Mutating a nanobody against an Imm26 family immunity protein

The target is an Imm26 family immunity protein from Alphaproteobacteria: MGIKVSVGDVFLLPLDANKWTIGQLVSEWESELYVCVFDKMVETNVIDVRELDFLNLALLALTLDAKIFHGSGPIIGNYTGNISAIPQPAFKVRQSGVIYIESRDRSLTRIATQTELEVLRNRTISSPAVVEKAAQSYFGFRDWSPSFDKFSSEYAYRTCNFLHTKH

The starting nanobody, numbered sequentially along its chain, is: QVQLQESGGGLVQPGGSLRLSCAASGTSISNINIGWYRQAPGKERELVASITAGGSINYAESVEGRFTISRDNVKNTLYLQMNSLKPEDTAMYYCRDIKHGSWGQGTQVTVSS

This is the structural model for those sequences.
Amino acid sequence: MGIKVSVGDVFLLPLDANKWTIGQLVSEWESELYVCVFDKMVETNVIDVRELDFLNLALLALTLDAKIFHGSGPIIGNYTGNISAIPQPAFKVRQSGVIYIESRDRSLTRIATQTELEVLRNRTISSPAVVEKAAQSYFGFRDWSPSFDKFSSEYAYRTCNFLHTKH
Amino acid sequence: QVQLQESGGGLVQPGGSLRLSCAASGTSISNINIGWYRQAPGKERELVASITAGGSINYAESVEGRFTISRDNVKNTLYLQMNSLKPEDTAMYYCRDIKHGSWGQGTQVTVSS
Repeated sequence: MGIKVSVGDVFLLPLDANKWTIGQLVSEWESELYVCVFDKMVETNVIDVRELDFLNLALLALTLDAKIFHGSGPIIGNYTGNISAIPQPAFKVRQSGVIYIESRDRSLTRIATQTELEVLRNRTISSPAVVEKAAQSYFGFRDWSPSFDKFSSEYAYRTCNFLHTKH
Repeated sequence: QVQLQESGGGLVQPGGSLRLSCAASGTSISNINIGWYRQAPGKERELVASITAGGSINYAESVEGRFTISRDNVKNTLYLQMNSLKPEDTAMYYCRDIKHGSWGQGTQVTVSS
């Protein structure tokens, strides 16, 4: 059963007994969800969502399933005031032997430059359970796995402007 | 690579206090997620307290209210202030870079009459 979600939806991810972190739906494309996790731990589900304007990002992830909102933690509000400040990464994709750069939502694409190929990663979509484990690891409740390095916000900041540059 | 060095352990009576230190080098301590873990004899290693790069702090339930984690970005040092110590706090204490850290030698805390 699908849950309707909207850009800006704020949810909790469980970290440990009575401890959560805050996540947010940043954008969507078809069934693909782009979510962020904030560097904030809370012990209550009563959150002023405007606080998100002042929080640092812990993780950024693509996932396919609204069950991140349902099986991991409830939607607790909606806020869009911060969404434009959250970096949306670009990815490389190969089509017919040619490597393209593609925006997070696939709305912009062009042939990648050689310089961009040195930085760009393939699009990777992770299950909600993997994102939850990465959040737990970020706060020290699980050992960190190298497979979680892909959720670093650094990549998104590094690539978010590639497709805005003319020429 | 981050290097971390624990110090400040010792023998203390119940109700006493200790401050553990963890000196960091190789990066600013404000750029890493770092925590204190402990392992008592015959027990699993457990998270005692952590602070993320963004400043989020967590304590194990067993130490909340008695222990305080803090960092001094100028000295590049993490601290654990341990007050109202109990015999069950006896353990080897380690500081660790949560994402990348191997376990160091640790510093022994012993709470005994």

All structures and binding effects here are computed predictions that experiments would have to confirm.

Q: Is the predicted effect of G101→N, in the binder's CDR3, on affinity positive, negative, or null?

A: Positive. Glycine has no steady contact with the target, whereas asparagine hydrogen-bonds to the backbone of target W144, which probably explains the gain. Elsewhere, binder T52 and S56 gain packing against target D39, though S56 loses its hydrogen bonds to that residue and binder L47 leaves target G140. This mutant becomes the reference, the design that mutants are built on and compared with until one surpasses it.

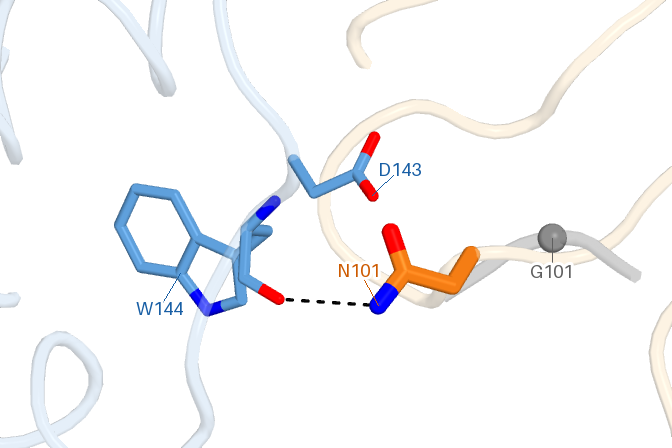
G101→N beside target D143 and W144, with the old side chain gray, the new one orange and target residues blue. Only one of the repeated predictions is pictured each time, with dashes for its possible hydrogen bonds; only those that persist from model to model count as bonds in the text.

Q: Claim: the CDR1 mutant N33→I is predicted to bind better than the reference. Agree or disagree?

A: Disagree; it is predicted to bind far worse. Binder N33 lies against target Y138 and hydrogen-bonds to its backbone. Isoleucine's side chain cannot form that bond, a plausible reason why the mutant has no reliable modelled pose.

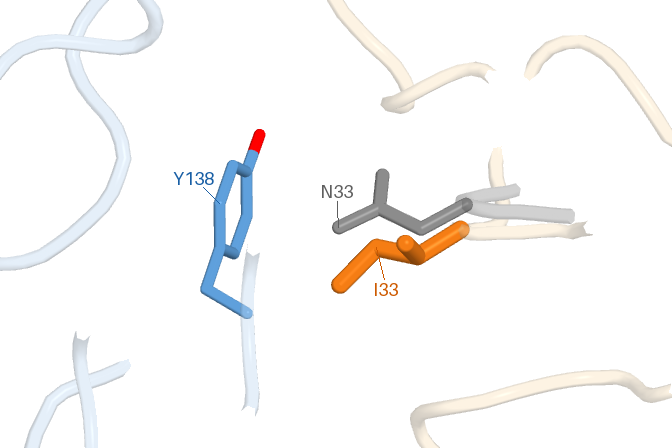
N33→I beside target Y138.

Q: If T52→P were adopted in CDR2, would it be worth keeping for binding?

A: No, predicted binding declines sharply. Binder T52 hydrogen-bonds to target D39 and nestles against D39, Y138 and F139. Proline removes the hydroxyl and constrains the backbone, and either could be why the binder can no longer be placed with confidence.

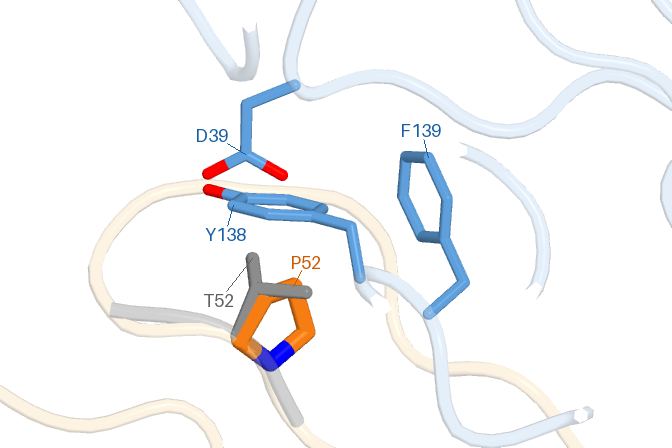
T52→P laid onto the reference pose, with target D39, Y138 and F139.

Q: How would modelled binding shift if the binder took on S56→Y in CDR2, with K99→I and N101→I in CDR3?

A: It would likely weaken greatly. In the reference, binder S56 touches target D39 and hydrogen-bonds to the backbone of target M41, while binder K99 and N101 engage target W144. Tyrosine may crowd position 56, and isoleucine at 101 lacks the amide, but with no trustworthy pose the blame cannot be divided.

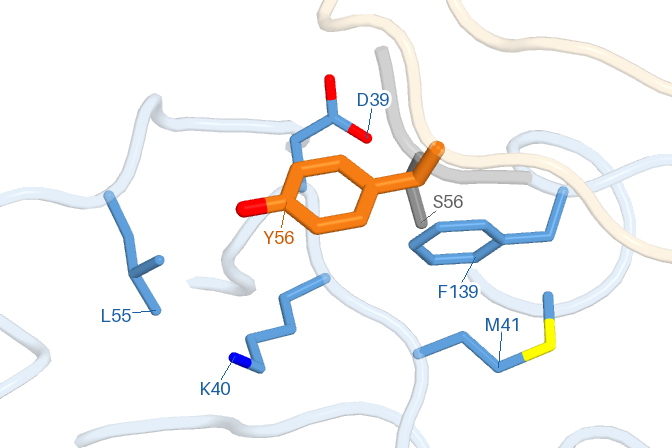
S56→Y among target D39, K40, M41 and F139.

Q: Would S56→T, K99→Y and N101→V together strengthen the binder's predicted grip?

A: No, they weaken it in the model. Binder T56 trades serine's contacts for hydrogen bonds to the side chain and backbone of target D39, plus packing on target F139. Binder Y99 rests on target W144 as lysine does, and binder L47 returns to target G140. V101, however, loses the hydrogen bond to target W144. That loss is a likely culprit, though it is not tested alone.

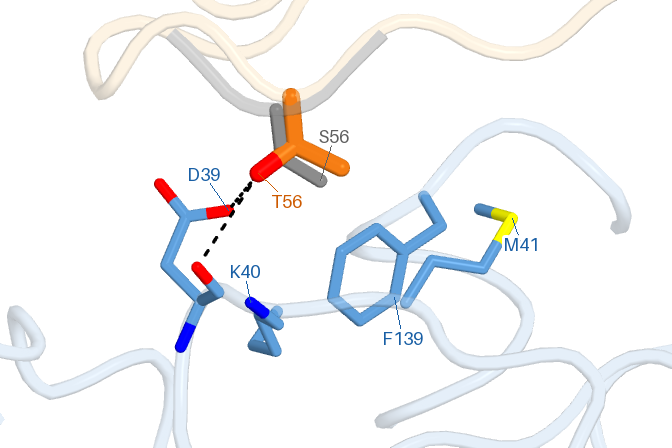
S56→T among target D39, K40, M41 and F139.

Q: Is the predicted effect of S50→D in CDR2, combined with K99→F and N101→W, positive, negative, or null?

A: Strongly negative, and no dependable pose emerges. Binder S50 hydrogen-bonds to the backbone of target F139, and aspartate puts a charge in place of its neutral hydroxyl. The aromatic rings also add bulk where binder K99 and N101 meet target W144. Any of these changes could be responsible.

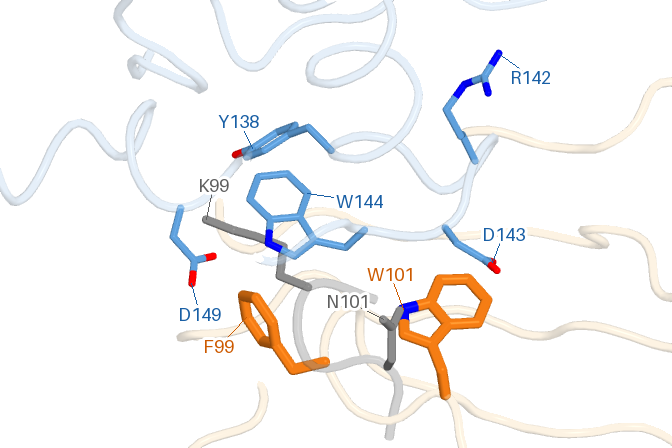
N101→W and K99→F laid onto the reference pose, near target Y138, D143 and W144.

Q: Claim: the N33→T mutant is predicted to be a better binder than the reference. Agree or disagree?

A: Disagree; it is predicted to bind worse. Threonine preserves both the packing on target Y138 and the hydrogen bond to its backbone, and it costs less than isoleucine, suggesting that polarity matters here. Binder N101 gains packing on target W144, while binder S56 loses its bond to target M41. These shifts do not clearly explain the decline.

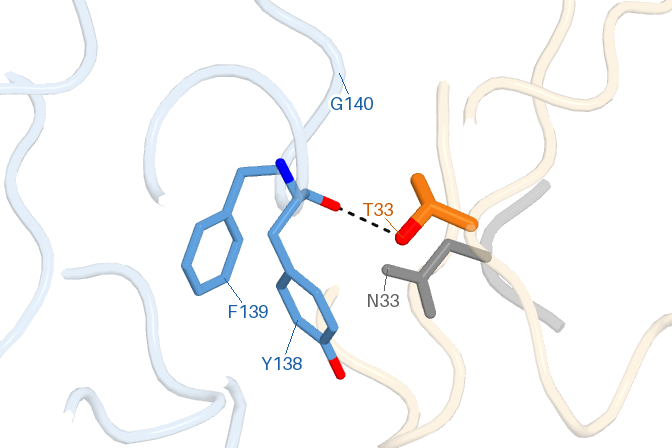
N33→T near target Y138, F139 and G140.

Q: If S56→Y, I57→V and N58→L were adopted in CDR2, would they be worth keeping?

A: No, computed binding falls steeply, leaving the pose uncertain. Binder I57 has no lasting target contact, but binder N58 hydrogen-bonds to target K19 and lies against K19, M41 and F141. Leucine cannot supply that bond, and tyrosine again brings bulk to serine's place beside target D39. Both are suspects, and neither is isolated.

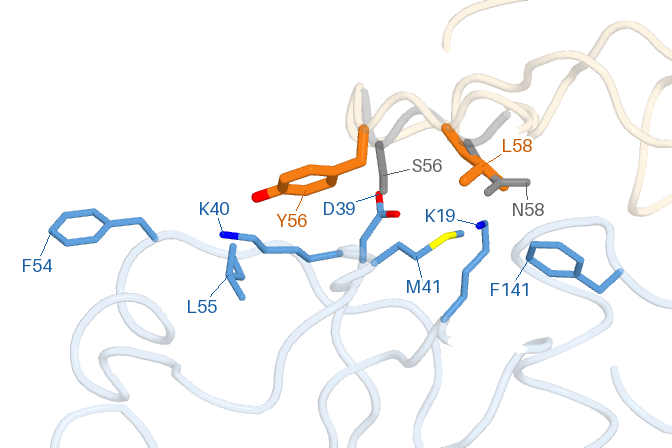
S56→Y and N58→L near target K19, D39, M41 and F141.

Q: How would predicted binding shift if the binder took on Y59→D in CDR2?

A: It would likely weaken. An acid near target K19 might look attractive, but binder position 59 bonds to that lysine through its backbone, and aspartate keeps this bond without adding a salt bridge. Binder T52 loses its packing on target D39. The contacts offer no firm explanation; perhaps the ring supports the binder's own structure.

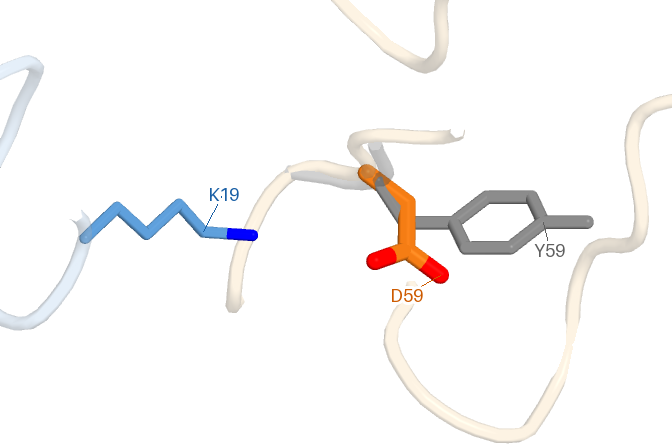
Y59→D beside target K19.

Q: Would S30→G and N31→E in CDR1, together with S56→T, strengthen the predicted grip?

A: Yes, they strengthen modelled binding. Binder positions 30 and 31 make no steady target contact before or after. T56 gives up serine's bond to target M41, hydrogen-bonds to both the side chain and backbone of target D39, and packs against target K40 and F139. Binder N58 loses its packing on target K19. Threonine's hydroxyl and methyl seem suited to this partly polar, partly aromatic spot, but S56→T also appeared in a mutant that fared worse, so it cannot take sole credit. All three mutations enter the reference.

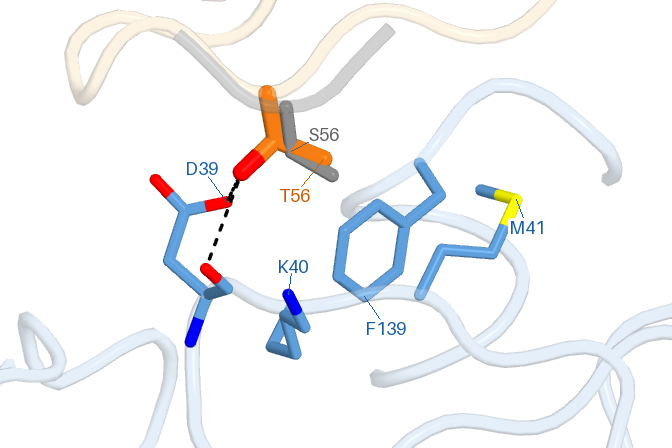
S56→T with target D39, K40, M41 and F139.

Q: Is the predicted effect of G54→S, T56→I and Y59→F, all in CDR2, positive, negative, or null?

A: Very negative, with no credible placement on the target. Binder G54 and Y59 use their backbones to bond to target D39 and K19, respectively. Serine may disturb a loop shape that glycine allows, and isoleucine lacks the hydroxyl that T56 offers target D39. The separate effects are unknown.

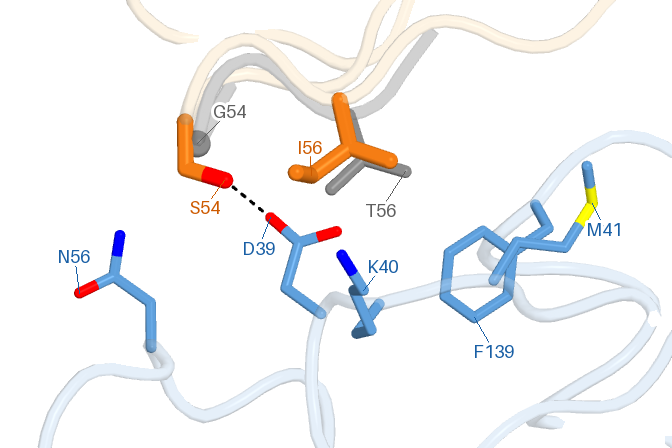
T56→I and G54→S near target D39, K40, M41 and F139.

Q: Claim: the CDR3 mutant K99→M is predicted to bind better than the reference. Agree or disagree?

A: Agree, it is predicted to bind better. In the reference, lysine rests only on target W144. Methionine lies against both target Y138 and W144, and its backbone hydrogen-bonds to W144. A flexible, uncharged chain probably settles more easily against these aromatic rings. K99→M joins the reference.

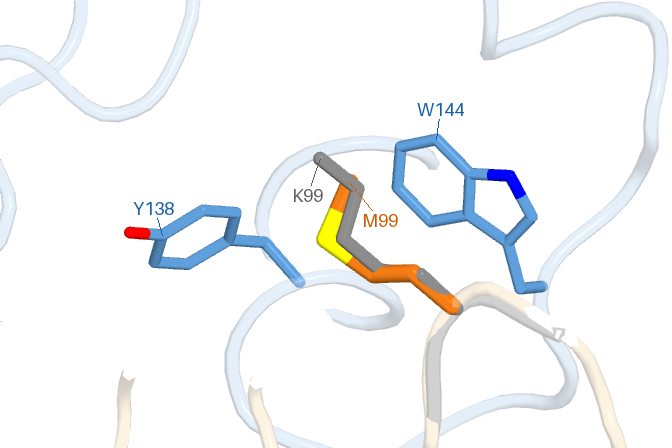
K99→M beside target Y138 and W144.

Q: If S50→R were adopted, would it be worth keeping for binding?

A: No, predicted binding drops drastically and the complex cannot be modelled reliably. Serine's hydrogen bond to the backbone of target F139 probably needs a small, neutral side chain, a reading that also fits the earlier mutant containing S50→D.

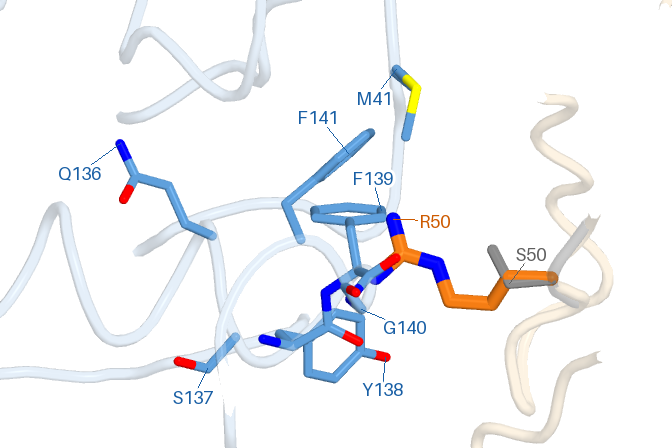
S50→R laid onto the reference pose, near target M41, Y138, F139, G140 and F141.

Q: How would predicted binding shift if the binder took on I34→M in CDR1?

A: It would probably not shift. Neither isoleucine nor methionine makes steady contact with the target, so this exchange of hydrophobic side chains seems to matter little. The reference keeps I34.

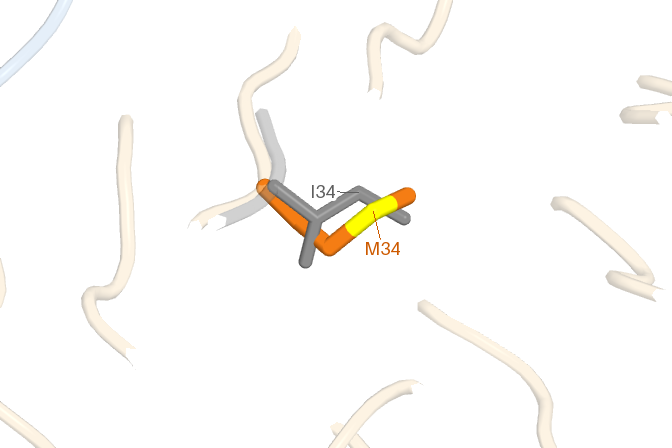
I34→M, with no target residue close enough to be drawn.

Q: Would I32→T in CDR1, with M99→F and H100→R in CDR3, strengthen the predicted grip?

A: No, they weaken it greatly in the model. Binder F99 still packs against target Y138 and W144, but its backbone hydrogen bond to W144 is gone. Binder positions 32 and 100 have no stable target contact in either form. The rigid ring may displace the backbone, or the other mutations may reshape the loops; the contacts alone hardly account for so large a fall.

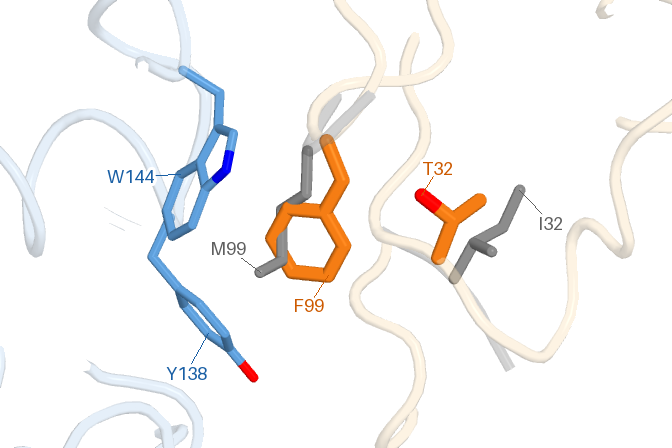
M99→F and I32→T, with target Y138 and W144.

Q: Is the predicted effect of T56→D in CDR2, with R96→S and N101→Q in CDR3, positive, negative, or null?

A: Heavily negative, without a convincing pose. Aspartate at binder position 56 would face the like charge of target D39, serine cannot maintain binder R96's salt bridge with target D143, and glutamine lengthens the side chain that bonds to target W144. Each is a plausible cause.

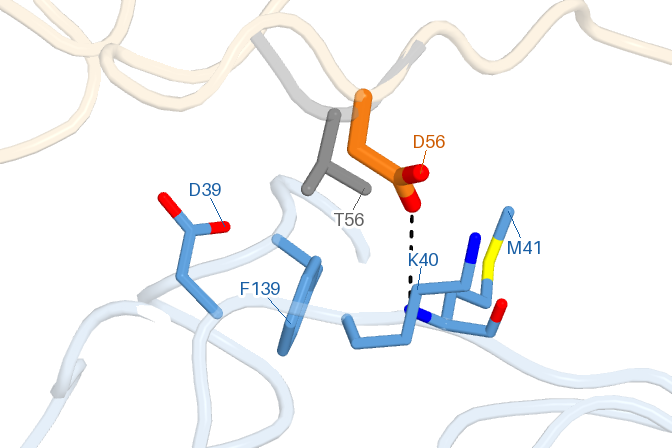
T56→D among target D39, K40, M41 and F139.

Q: Claim: the T52→A mutant is predicted to be a better binder than the reference. Agree or disagree?

A: Disagree; it is predicted to bind far worse, and no pose can be trusted. Alanine lacks the hydroxyl for target D39 and offers less surface to target Y138 and F139. Since it does not constrain the backbone as proline does, the two results together suggest that threonine's side chain itself is needed.

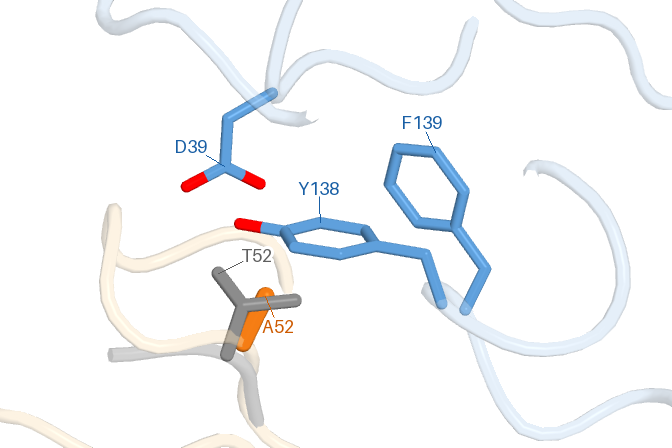
T52→A with target D39, Y138 and F139.

The best design overall carries S30→G, N31→E, S56→T, K99→M and G101→N, and is predicted, with a confidently modelled interface, to bind far better than the start: QVQLQESGGGLVQPGGSLRLSCAASGTSIGEINIGWYRQAPGKERELVASITAGGTINYAESVEGRFTISRDNVKNTLYLQMNSLKPEDTAMYYCRDIMHNSWGQGTQVTVSS

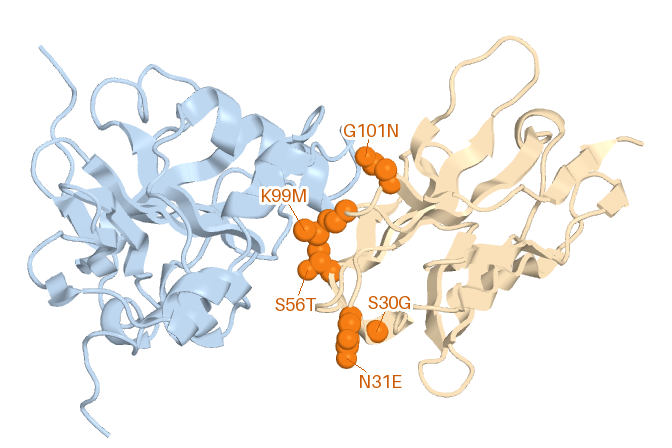
The final complex, with the target pale blue, the binder pale orange and the side chains that differ from the start as orange spheres.

For this target, the predictions favor compact polar side chains along the exposed backbone of target Y138 and F139, namely binder N33 and S50. Around target D39 they favor threonine at binder 52 and a small hydroxyl residue at 56, with G54 bonding through its backbone. Binder N58 and Y59 hold target K19. At target W144 they favor flexible methionine at binder 99 and asparagine at 101, while binder R96 pairs with target D143.

Binder Y37, L47 and I98 add contacts with target G140 and F141, and binder E64 sits near the like-charged target E43, but none of these positions is tested.

The predictions argue against replacing binder N33, T52 or Y59, and against a large or charged residue at 50. Less certainly, because the evidence comes from combined mutations, they discourage bulky, nonpolar or acidic residues at 56, aromatic rings at 99, and giving up N58, R96 or N101.